Substitutions in a nanobody against the GTPase EngC

The target is the GTPase EngC from Catenulispora, possibly a single domain of it.

Target sequence: MGSQRLRALGWTEGHEKAFAVLQEAAGADLIPALVTEAGDGGCTAESATGALRATYGPNLLLSMAADPLRRPLTEDWIAVRRWPDGRATAEAILSRRVTLMRQEPSR

Starting nanobody, numbered sequentially along the chain: QVQLVESGGGLVQAEGSLRLSCLVSGDTFDFFYMGWYRQAPGKQREFVARIGMTGYTTYADSVRGRFTISKDNSKKTLYLQMGSLQPEDTAVYYCRLQDDYTYWGQGTQVTVSS

Predicted starting complex, target first:
Amino acid sequence: MGSQRLRALGWTEGHEKAFAVLQEAAGADLIPALVTEAGDGGCTAESATGALRATYGPNLLLSMAADPLRRPLTEDWIAVRRWPDGRATAEAILSRRVTLMRQEPSR
Amino acid sequence: QVQLVESGGGLVQAEGSLRLSCLVSGDTFDFFYMGWYRQAPGKQREFVARIGMTGYTTYADSVRGRFTISKDNSKKTLYLQMGSLQPEDTAVYYCRLQDDYTYWGQGTQVTVSS
């Protein structure tokens, strides 16, 4: 049930190694999720047990303020914290090795 | 429901070895992380070792080289092989499984005498 879903979504050993670094640095348990839809206030992602909605956590917001390209995008893997009240926050993006092929602002 | 039963703890002399087992009951043995934590008297519970779904392992610095985590999917069992045990390793050892939720065992006592 749990990890089979993540494998079907494309979880690899490389993701697992990157996630372990984030988990070691965190003060809370994290879960991985694959972003399916991203917006300004948060994103929708697929976790081991299904879809979840996450807002952006404070460290991720700071990173995005410093560099807008550090925002979560569709098909990014993210580390999510779940809170006791049922909320979820995206805390970090797992390593992104692919240079985004974003269109430059028009000339 | 997932239930976890640890076993294999006990009293052992310094430099000895033990193997802890965590039998997982329920429909699945398919978790994102499987691992071991320990809590010594008067201390906070601390991370010992974990194995991820792809087999990637992580160890606390204090046990690296002495402890080995492994799993047997056919037996639905997580293992911790502990070697070169020292009195500082005395603690209750807990099995922990994680997907979107976290599951803990009740713990097994390991006591290392000098």

No experiment stands behind the structures and binding outcomes here; all are computed predictions.

How would you rate p.Asp30Lys + p.Tyr56Trp, in CDR1 and CDR2, for affinity: positive, negative or null?

Prediction: negative, most likely. In the starting design, the binder's Asp30 hydrogen-bonds to the target's Ser3 and the backbone of Gln4, while its Tyr56 lies against the target's Glu16 and Lys17. The variant cannot be placed reliably on the target. Charge reversal or the larger ring could be responsible, and the starting design remains the current lead.

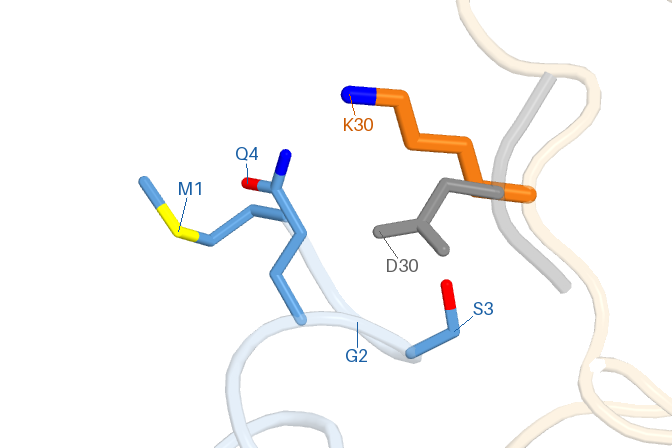
The p.Asp30Lys substitution, old side chain gray and new one orange, with target residues Met1, Gly2, Ser3 and Gln4 in blue. Only one of the repeated predictions is pictured each time, with dashes for its possible hydrogen bonds; the discussion ignores those that don't recur across predictions.

Does p.Met53Leu + p.Tyr56Leu, both in CDR2, make a stronger or a weaker binder than the current lead?

Prediction: a stronger binder. Like the methionine, the binder's Leu53 nestles among the target's Ser3, Leu6, Arg7 and Trp11, though it drops a backbone hydrogen bond to Arg7. The binder's Leu56 still touches the target's Glu16 and Lys17 but loses a backbone bond to Glu16. Branched leucine may fit the partly hydrophobic site around Trp11 better than flexible methionine, although this pair cannot assign the credit. Both substitutions enter the current lead.

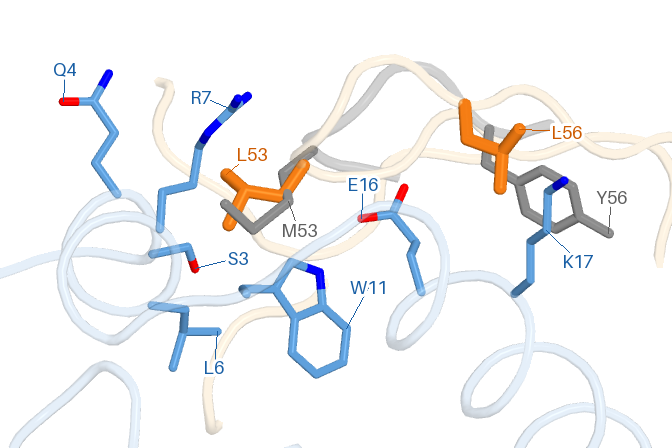
The p.Met53Leu + p.Tyr56Leu pair with the target's Leu6, Arg7, Trp11, Glu16 and Lys17.

What does p.Phe32Tyr + p.Gln98Tyr, in CDR1 and CDR3, do to the bound state?

Prediction: it is greatly destabilised. The binder's Phe32 rests on a hydrophobic patch formed by the target's Leu6, Trp11, Phe19 and Pro32, and its Gln98 hydrogen-bonds to the backbone of the target's Leu30. No dependable arrangement emerges for the variant. A hydroxyl buried in that patch could be costly, as could a ring replacing the slender glutamine. Neither is kept.

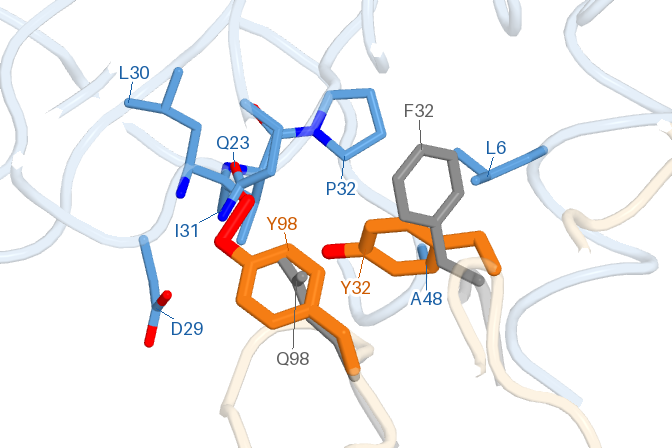
The p.Phe32Tyr + p.Gln98Tyr pair with the target's Leu6, Gln23, Leu30 and Pro32.

Is p.Leu53Thr, in CDR2, positive, negative or null for affinity?

Prediction: probably negative. The binder's Thr53 gains hydrogen bonds to the target's Arg7, Trp11 and Glu16, but no longer reaches Leu6 as leucine does. The binder's Tyr33 also loses touch with the target's Phe19. The added polar bonds apparently cannot repay the lost hydrophobic contact, so leucine stays.

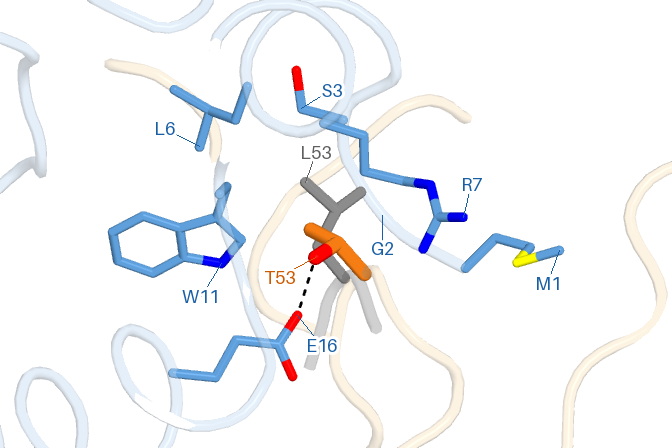
The p.Leu53Thr substitution among the target's Ser3, Leu6, Arg7, Trp11 and Glu16.

Would you expect p.Tyr33Arg, in CDR1, to bind more strongly or more weakly than the current lead?

Prediction: more weakly. The binder's Tyr33 lies against Phe19 and Ala20 on a target helix and hydrogen-bonds to the Ala20 backbone. Arginine keeps Phe19 and reaches the target's Pro32, but gives up Ala20. A flexible, charged side chain probably suits this nonpolar surface less well than a ring, and the substitution is dropped.

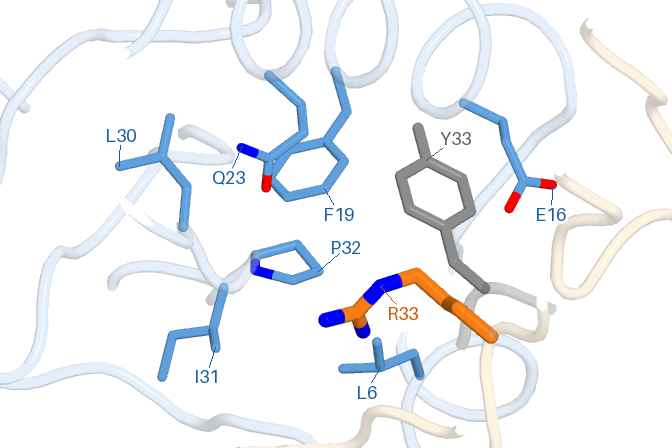
The p.Tyr33Arg substitution near the target's Leu6, Phe19 and Pro32.

How would you characterise the effect of p.Arg50Tyr + p.Leu53Asp, both in CDR2, on the bound state?

Prediction: it is severely destabilised. In the current lead, the binder's Arg50 only grazes the target's Ala20 and Glu24, whereas Leu53 is well surrounded. The variant yields no trustworthy complex. Placing a carboxylate beside the target's Leu6 and Trp11 is a plausible cause, but the tyrosine may contribute too. Both are discarded.

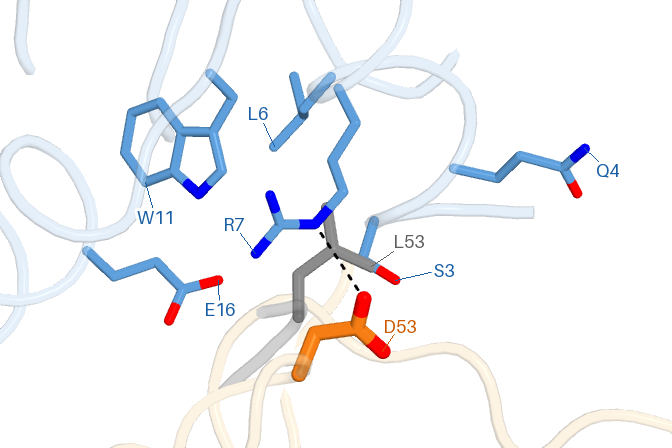
The p.Leu53Asp substitution with the target's Leu6, Arg7, Trp11 and Glu16.

How does p.Phe31Leu, in CDR1, rate for affinity?

Prediction: most likely negative. Either side chain at binder position 31 merely brushes the target's Ser3, so direct contact explains little. Next door, the binder's Asp30 loses its hydrogen bonds to the backbone of the target's Ser3 and Gln4. This hints that the ring helps shape CDR1, and phenylalanine is retained.

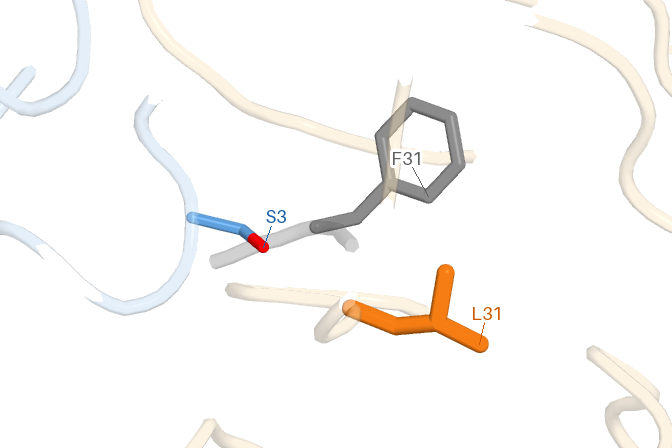
The p.Phe31Leu substitution beside the target's Ser3.

Which better describes the CDR1 variant p.Asp30Thr: a stronger binder than the current lead, or a weaker one?

Prediction: neither; it binds about equally. The binder's Asp30 touches the target's Gly2, Ser3 and Gln4 and bonds to the backbone at the start of that helix. Threonine keeps only the contact with Gln4. Those hydrogen bonds therefore seem dispensable when the replacement is small and polar. The current lead keeps aspartate.

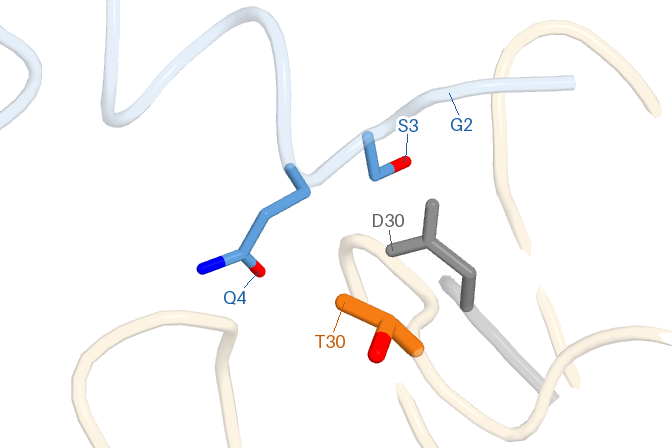
The p.Asp30Thr substitution beside the target's Gly2, Ser3 and Gln4.

What is the impact of p.Gly55Asp, in CDR2, on the bound state?

Prediction: it is stabilised. The binder's Gly55 has only a marginal contact with the target's Glu16, and aspartate makes no lasting contact at all. The interface does not explain the gain, though aspartate might steady the turn of CDR2. Asp55 joins the current lead.

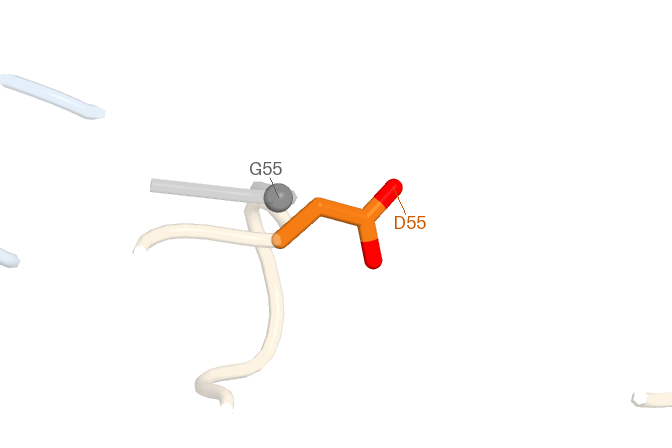
The p.Gly55Asp substitution, with no target residue close enough to be drawn.

Would you call p.Leu53Met, which restores the original CDR2 residue, positive, negative or null for affinity?

Prediction: negative, in all likelihood. The binder's Leu53 now touches the target's Ser3, Gln4, Leu6, Arg7 and Trp11. Methionine regains a backbone hydrogen bond to Arg7 but no longer lies snugly against Gln4 or Arg7, and the binder's Phe32 loses contact with the target's Trp11. This single reversal suggests that leucine's shape matters in its own right, and leucine stays.

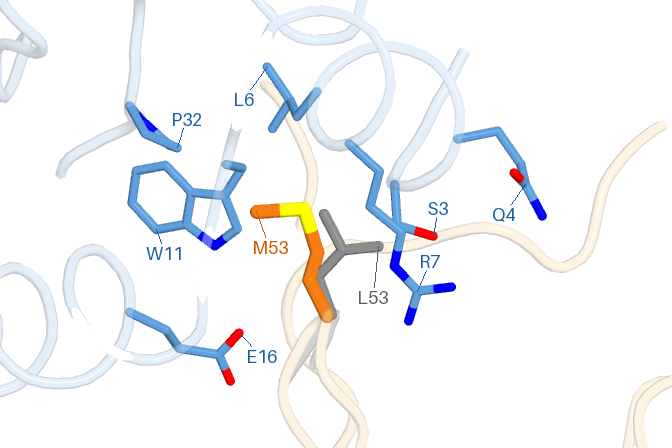
The p.Leu53Met substitution among the target's Ser3, Gln4, Leu6, Arg7 and Trp11.

Is p.Gly52Asp + p.Tyr101Val, in CDR2 and CDR3, a stronger or a weaker binder than the current lead?

Prediction: a much weaker one. The binder's Gly52 sits just within reach of the target's Glu16, and its Tyr101 leans on and hydrogen-bonds to the target's Arg82. The variant's position on the target is uncertain. Aspartate could crowd or repel Glu16, and valine lacks the ring and hydroxyl that engage Arg82. Their effects cannot be separated, and neither is adopted.

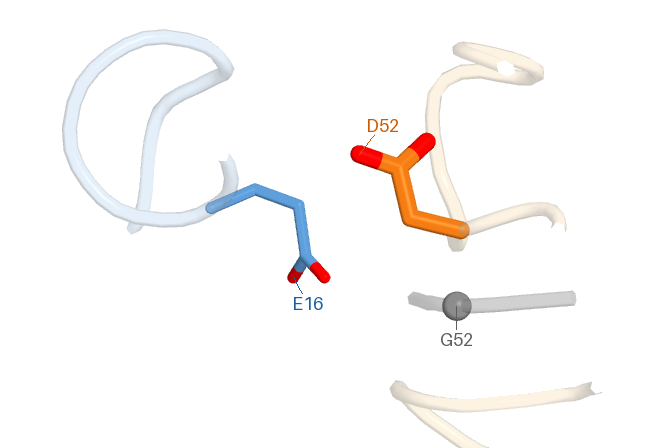
The p.Gly52Asp substitution near the target's Glu16.

How does the bound state respond to p.Tyr33Phe, in CDR1?

Prediction: it is stabilised. In the current lead, the binder's Tyr33 touches only the target's Phe19, whereas phenylalanine lies along Glu16, Phe19 and Ala20. Removing the hydroxyl seems to let the ring settle against the helix, consistent with the poorer result for charged arginine. Elsewhere, the binder's Gln98 gains a hydrogen bond to the target's Gln23, while its Tyr101 loses one to the target's Arg82. Phe33 is carried forward.

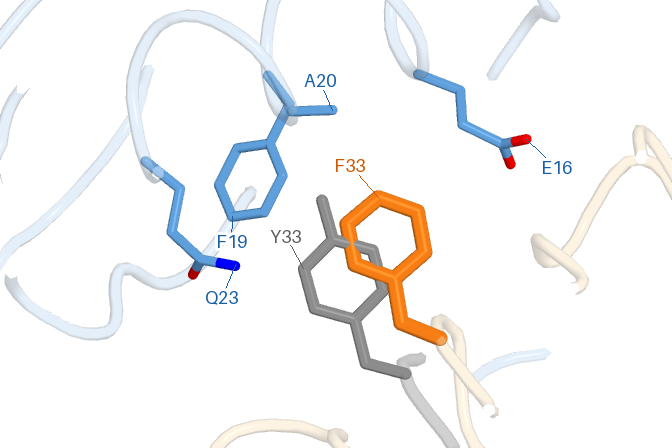
The p.Tyr33Phe substitution against the target's Glu16, Phe19, Ala20 and Gln23.

How would you rate p.Asp30Tyr + p.Leu53Tyr, in CDR1 and CDR2, for affinity?

Prediction: strongly negative. The binder's Asp30 and Leu53 both meet the target's first helix around Ser3 and Gln4. With tyrosine at both positions, no convincing complex is found. The rings may be too bulky, though the pair does not show which matters. The current lead is unchanged.

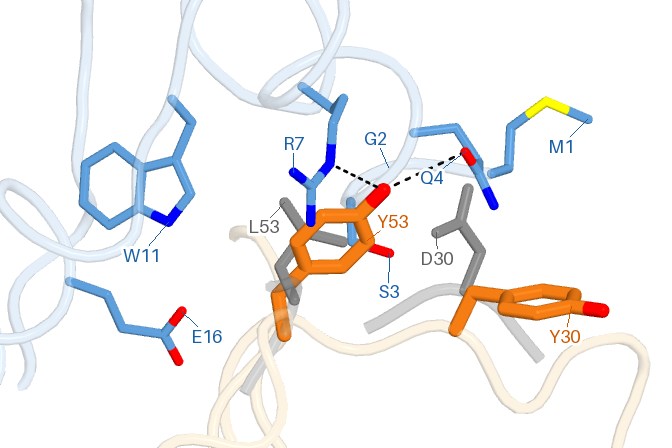
The p.Asp30Tyr + p.Leu53Tyr pair with the target's Ser3, Gln4, Arg7 and Trp11.

Does p.Asp30Tyr alone bind more strongly or more weakly than the current lead?

Prediction: far more weakly. The binder's Tyr30 scarcely reaches the target's Ser3 and makes none of aspartate's backbone-directed bonds, and the binder's Leu53 loses the target's Gln4. Since threonine gives up similar bonds at little predicted cost, the ring's bulk is the likelier problem. This substitution could by itself account for the preceding result, and it is rejected.

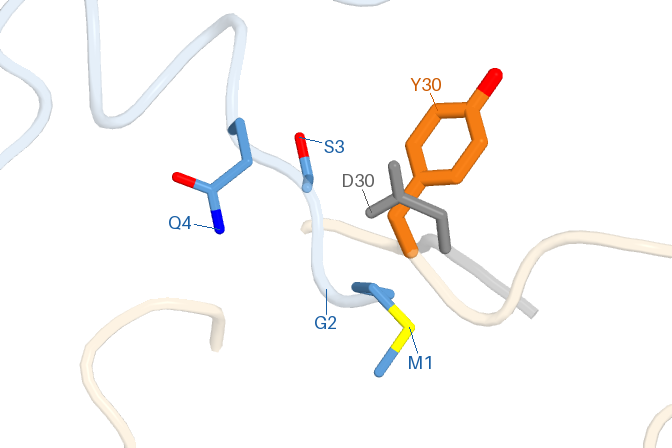
The p.Asp30Tyr substitution beside the target's Met1, Gly2, Ser3 and Gln4.

What becomes of the bound state with p.Leu53Glu, in CDR2?

Prediction: it is greatly destabilised. The binder's Glu53 keeps leucine's contacts with the target's Ser3, Leu6, Arg7 and Trp11, losing only Gln4, and the binder's Arg50 even gains a salt bridge to the target's Glu24. The contacts alone hardly explain so large a drop. The likely cost is burying a negative charge against hydrophobic residues and near the target's Glu16. Leucine remains.

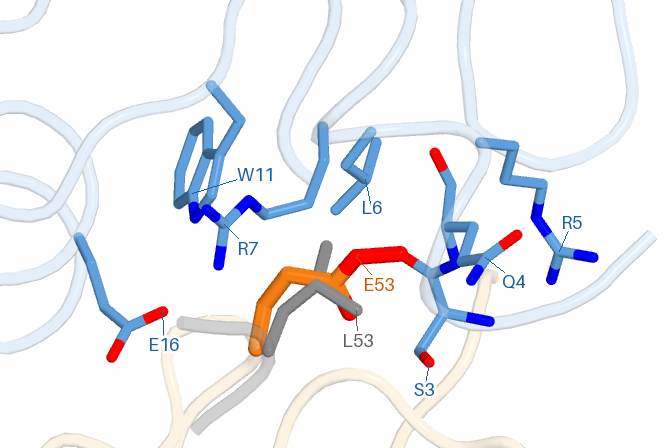
The p.Leu53Glu substitution among the target's Leu6, Arg7, Trp11 and Glu16.

Is p.Phe31Tyr, in CDR1, positive, negative or null for affinity?

Prediction: null, most likely. Tyrosine at binder position 31 skims the target's Ser3 just as phenylalanine does. Set beside the leucine variant, this suggests that an aromatic ring is useful here and a hydroxyl makes little difference. The current lead keeps phenylalanine.

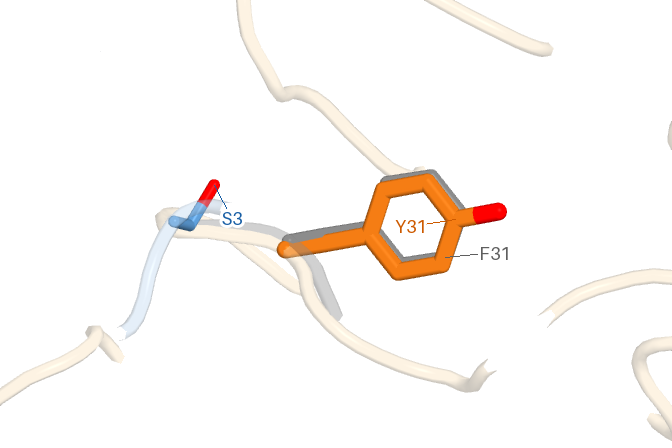
The p.Phe31Tyr substitution beside the target's Ser3.

Compared with the current lead, is the CDR2 variant p.Thr54Gln a stronger or a weaker binder?

Prediction: a far weaker one. The binder's Thr54 sits against the target's Glu13 and Glu16 and hydrogen-bonds to Glu16 through both its hydroxyl and its backbone. Glutamine trades all this for a bond to the backbone of the target's Trp11. It is probably too long to reproduce threonine's close fit, and it is not kept.

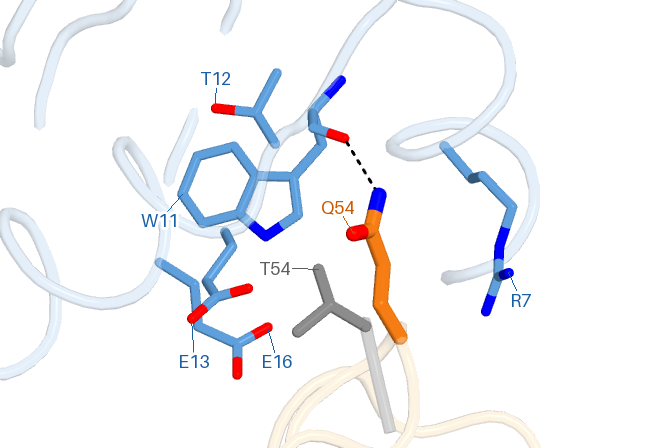
The p.Thr54Gln substitution near the target's Trp11, Glu13 and Glu16.

How would you describe the effect of p.Thr54Arg on the bound state?

Prediction: it is sharply destabilised. A positive charge might seem suited to the target's Glu13 and Glu16, but the binder's Arg54 forms no salt bridge with either. It lies against the target's Arg7 and bonds to the Trp11 backbone, abandoning threonine's hold on Glu16. Geometry appears to count for more than charge, so threonine stays.

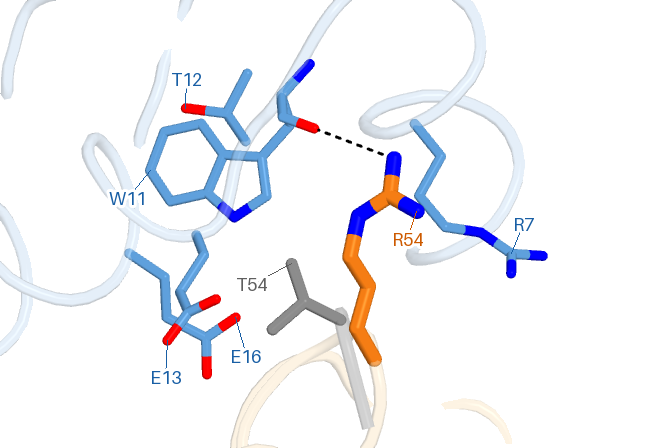
The p.Thr54Arg substitution near the target's Arg7, Trp11, Glu13 and Glu16.

How would you rate p.Thr54Tyr for affinity?

Prediction: strongly negative. The binder's Tyr54 spreads over the target's Arg7, Thr12 and Glu13 and bonds to the Trp11 backbone. Like glutamine and arginine, it forfeits threonine's bonds to the target's Glu16, and the broader contact apparently cannot compensate. It is not adopted.

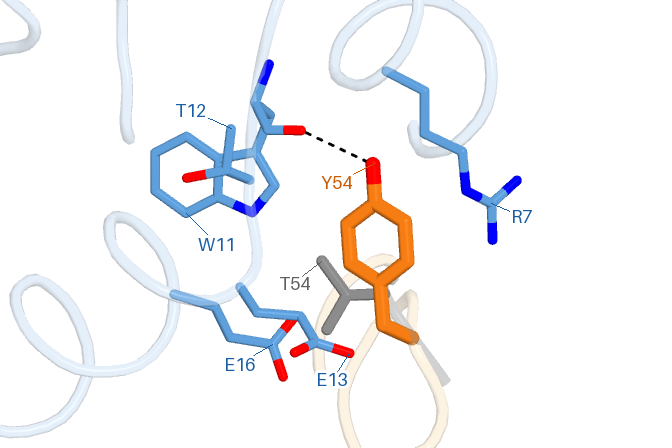
The p.Thr54Tyr substitution near the target's Arg7, Trp11, Thr12, Glu13 and Glu16.

The best design overall carries p.Tyr33Phe + p.Met53Leu + p.Gly55Asp + p.Tyr56Leu. It is predicted to bind far better than the starting nanobody, and its modelled interface is well defined.

Final sequence: QVQLVESGGGLVQAEGSLRLSCLVSGDTFDFFFMGWYRQAPGKQREFVARIGLTDLTTYADSVRGRFTISKDNSKKTLYLQMGSLQPEDTAVYYCRLQDDYTYWGQGTQVTVSS

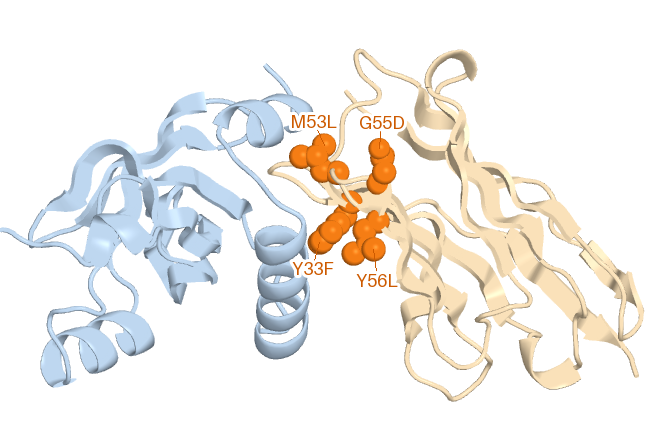
The whole final complex, with the target pale blue, the binder pale orange and the side chains that differ from the start as orange spheres.

For this target, the predictions favor nonpolar side chains at the centre of the interface. The binder's Leu53 fills the site by the target's Leu6, Arg7 and Trp11, while its Phe32 and Phe33 cover the surface around the target's Phe19. Threonine is preferred at binder position 54, where it bonds to the target's Glu16. Binder position 30 favors a small polar residue, aspartate or threonine, and position 31 an aromatic ring. Asp55 helps for reasons the contacts do not reveal, and Leu56 is compatible, though its own contribution is never isolated.

CDR3 supplies a largely polar edge in the model. The binder's Arg96 and Thr102 engage the target's Asp29, Gln98 bonds to the target's Gln23 and Leu30, Asp100 to the target's Ser47 and Thr49, and Tyr101 rests on the target's Arg82. None of these is changed on its own, so their individual importance is unknown.

The predictions argue against charge at binder positions 33 and 53, a small polar residue at 53, a bulky ring at 30, and long or bulky side chains at 54. They favor a close fit in the hydrophobic centre and an intact hold on the target's Glu16 over extra polar contacts elsewhere.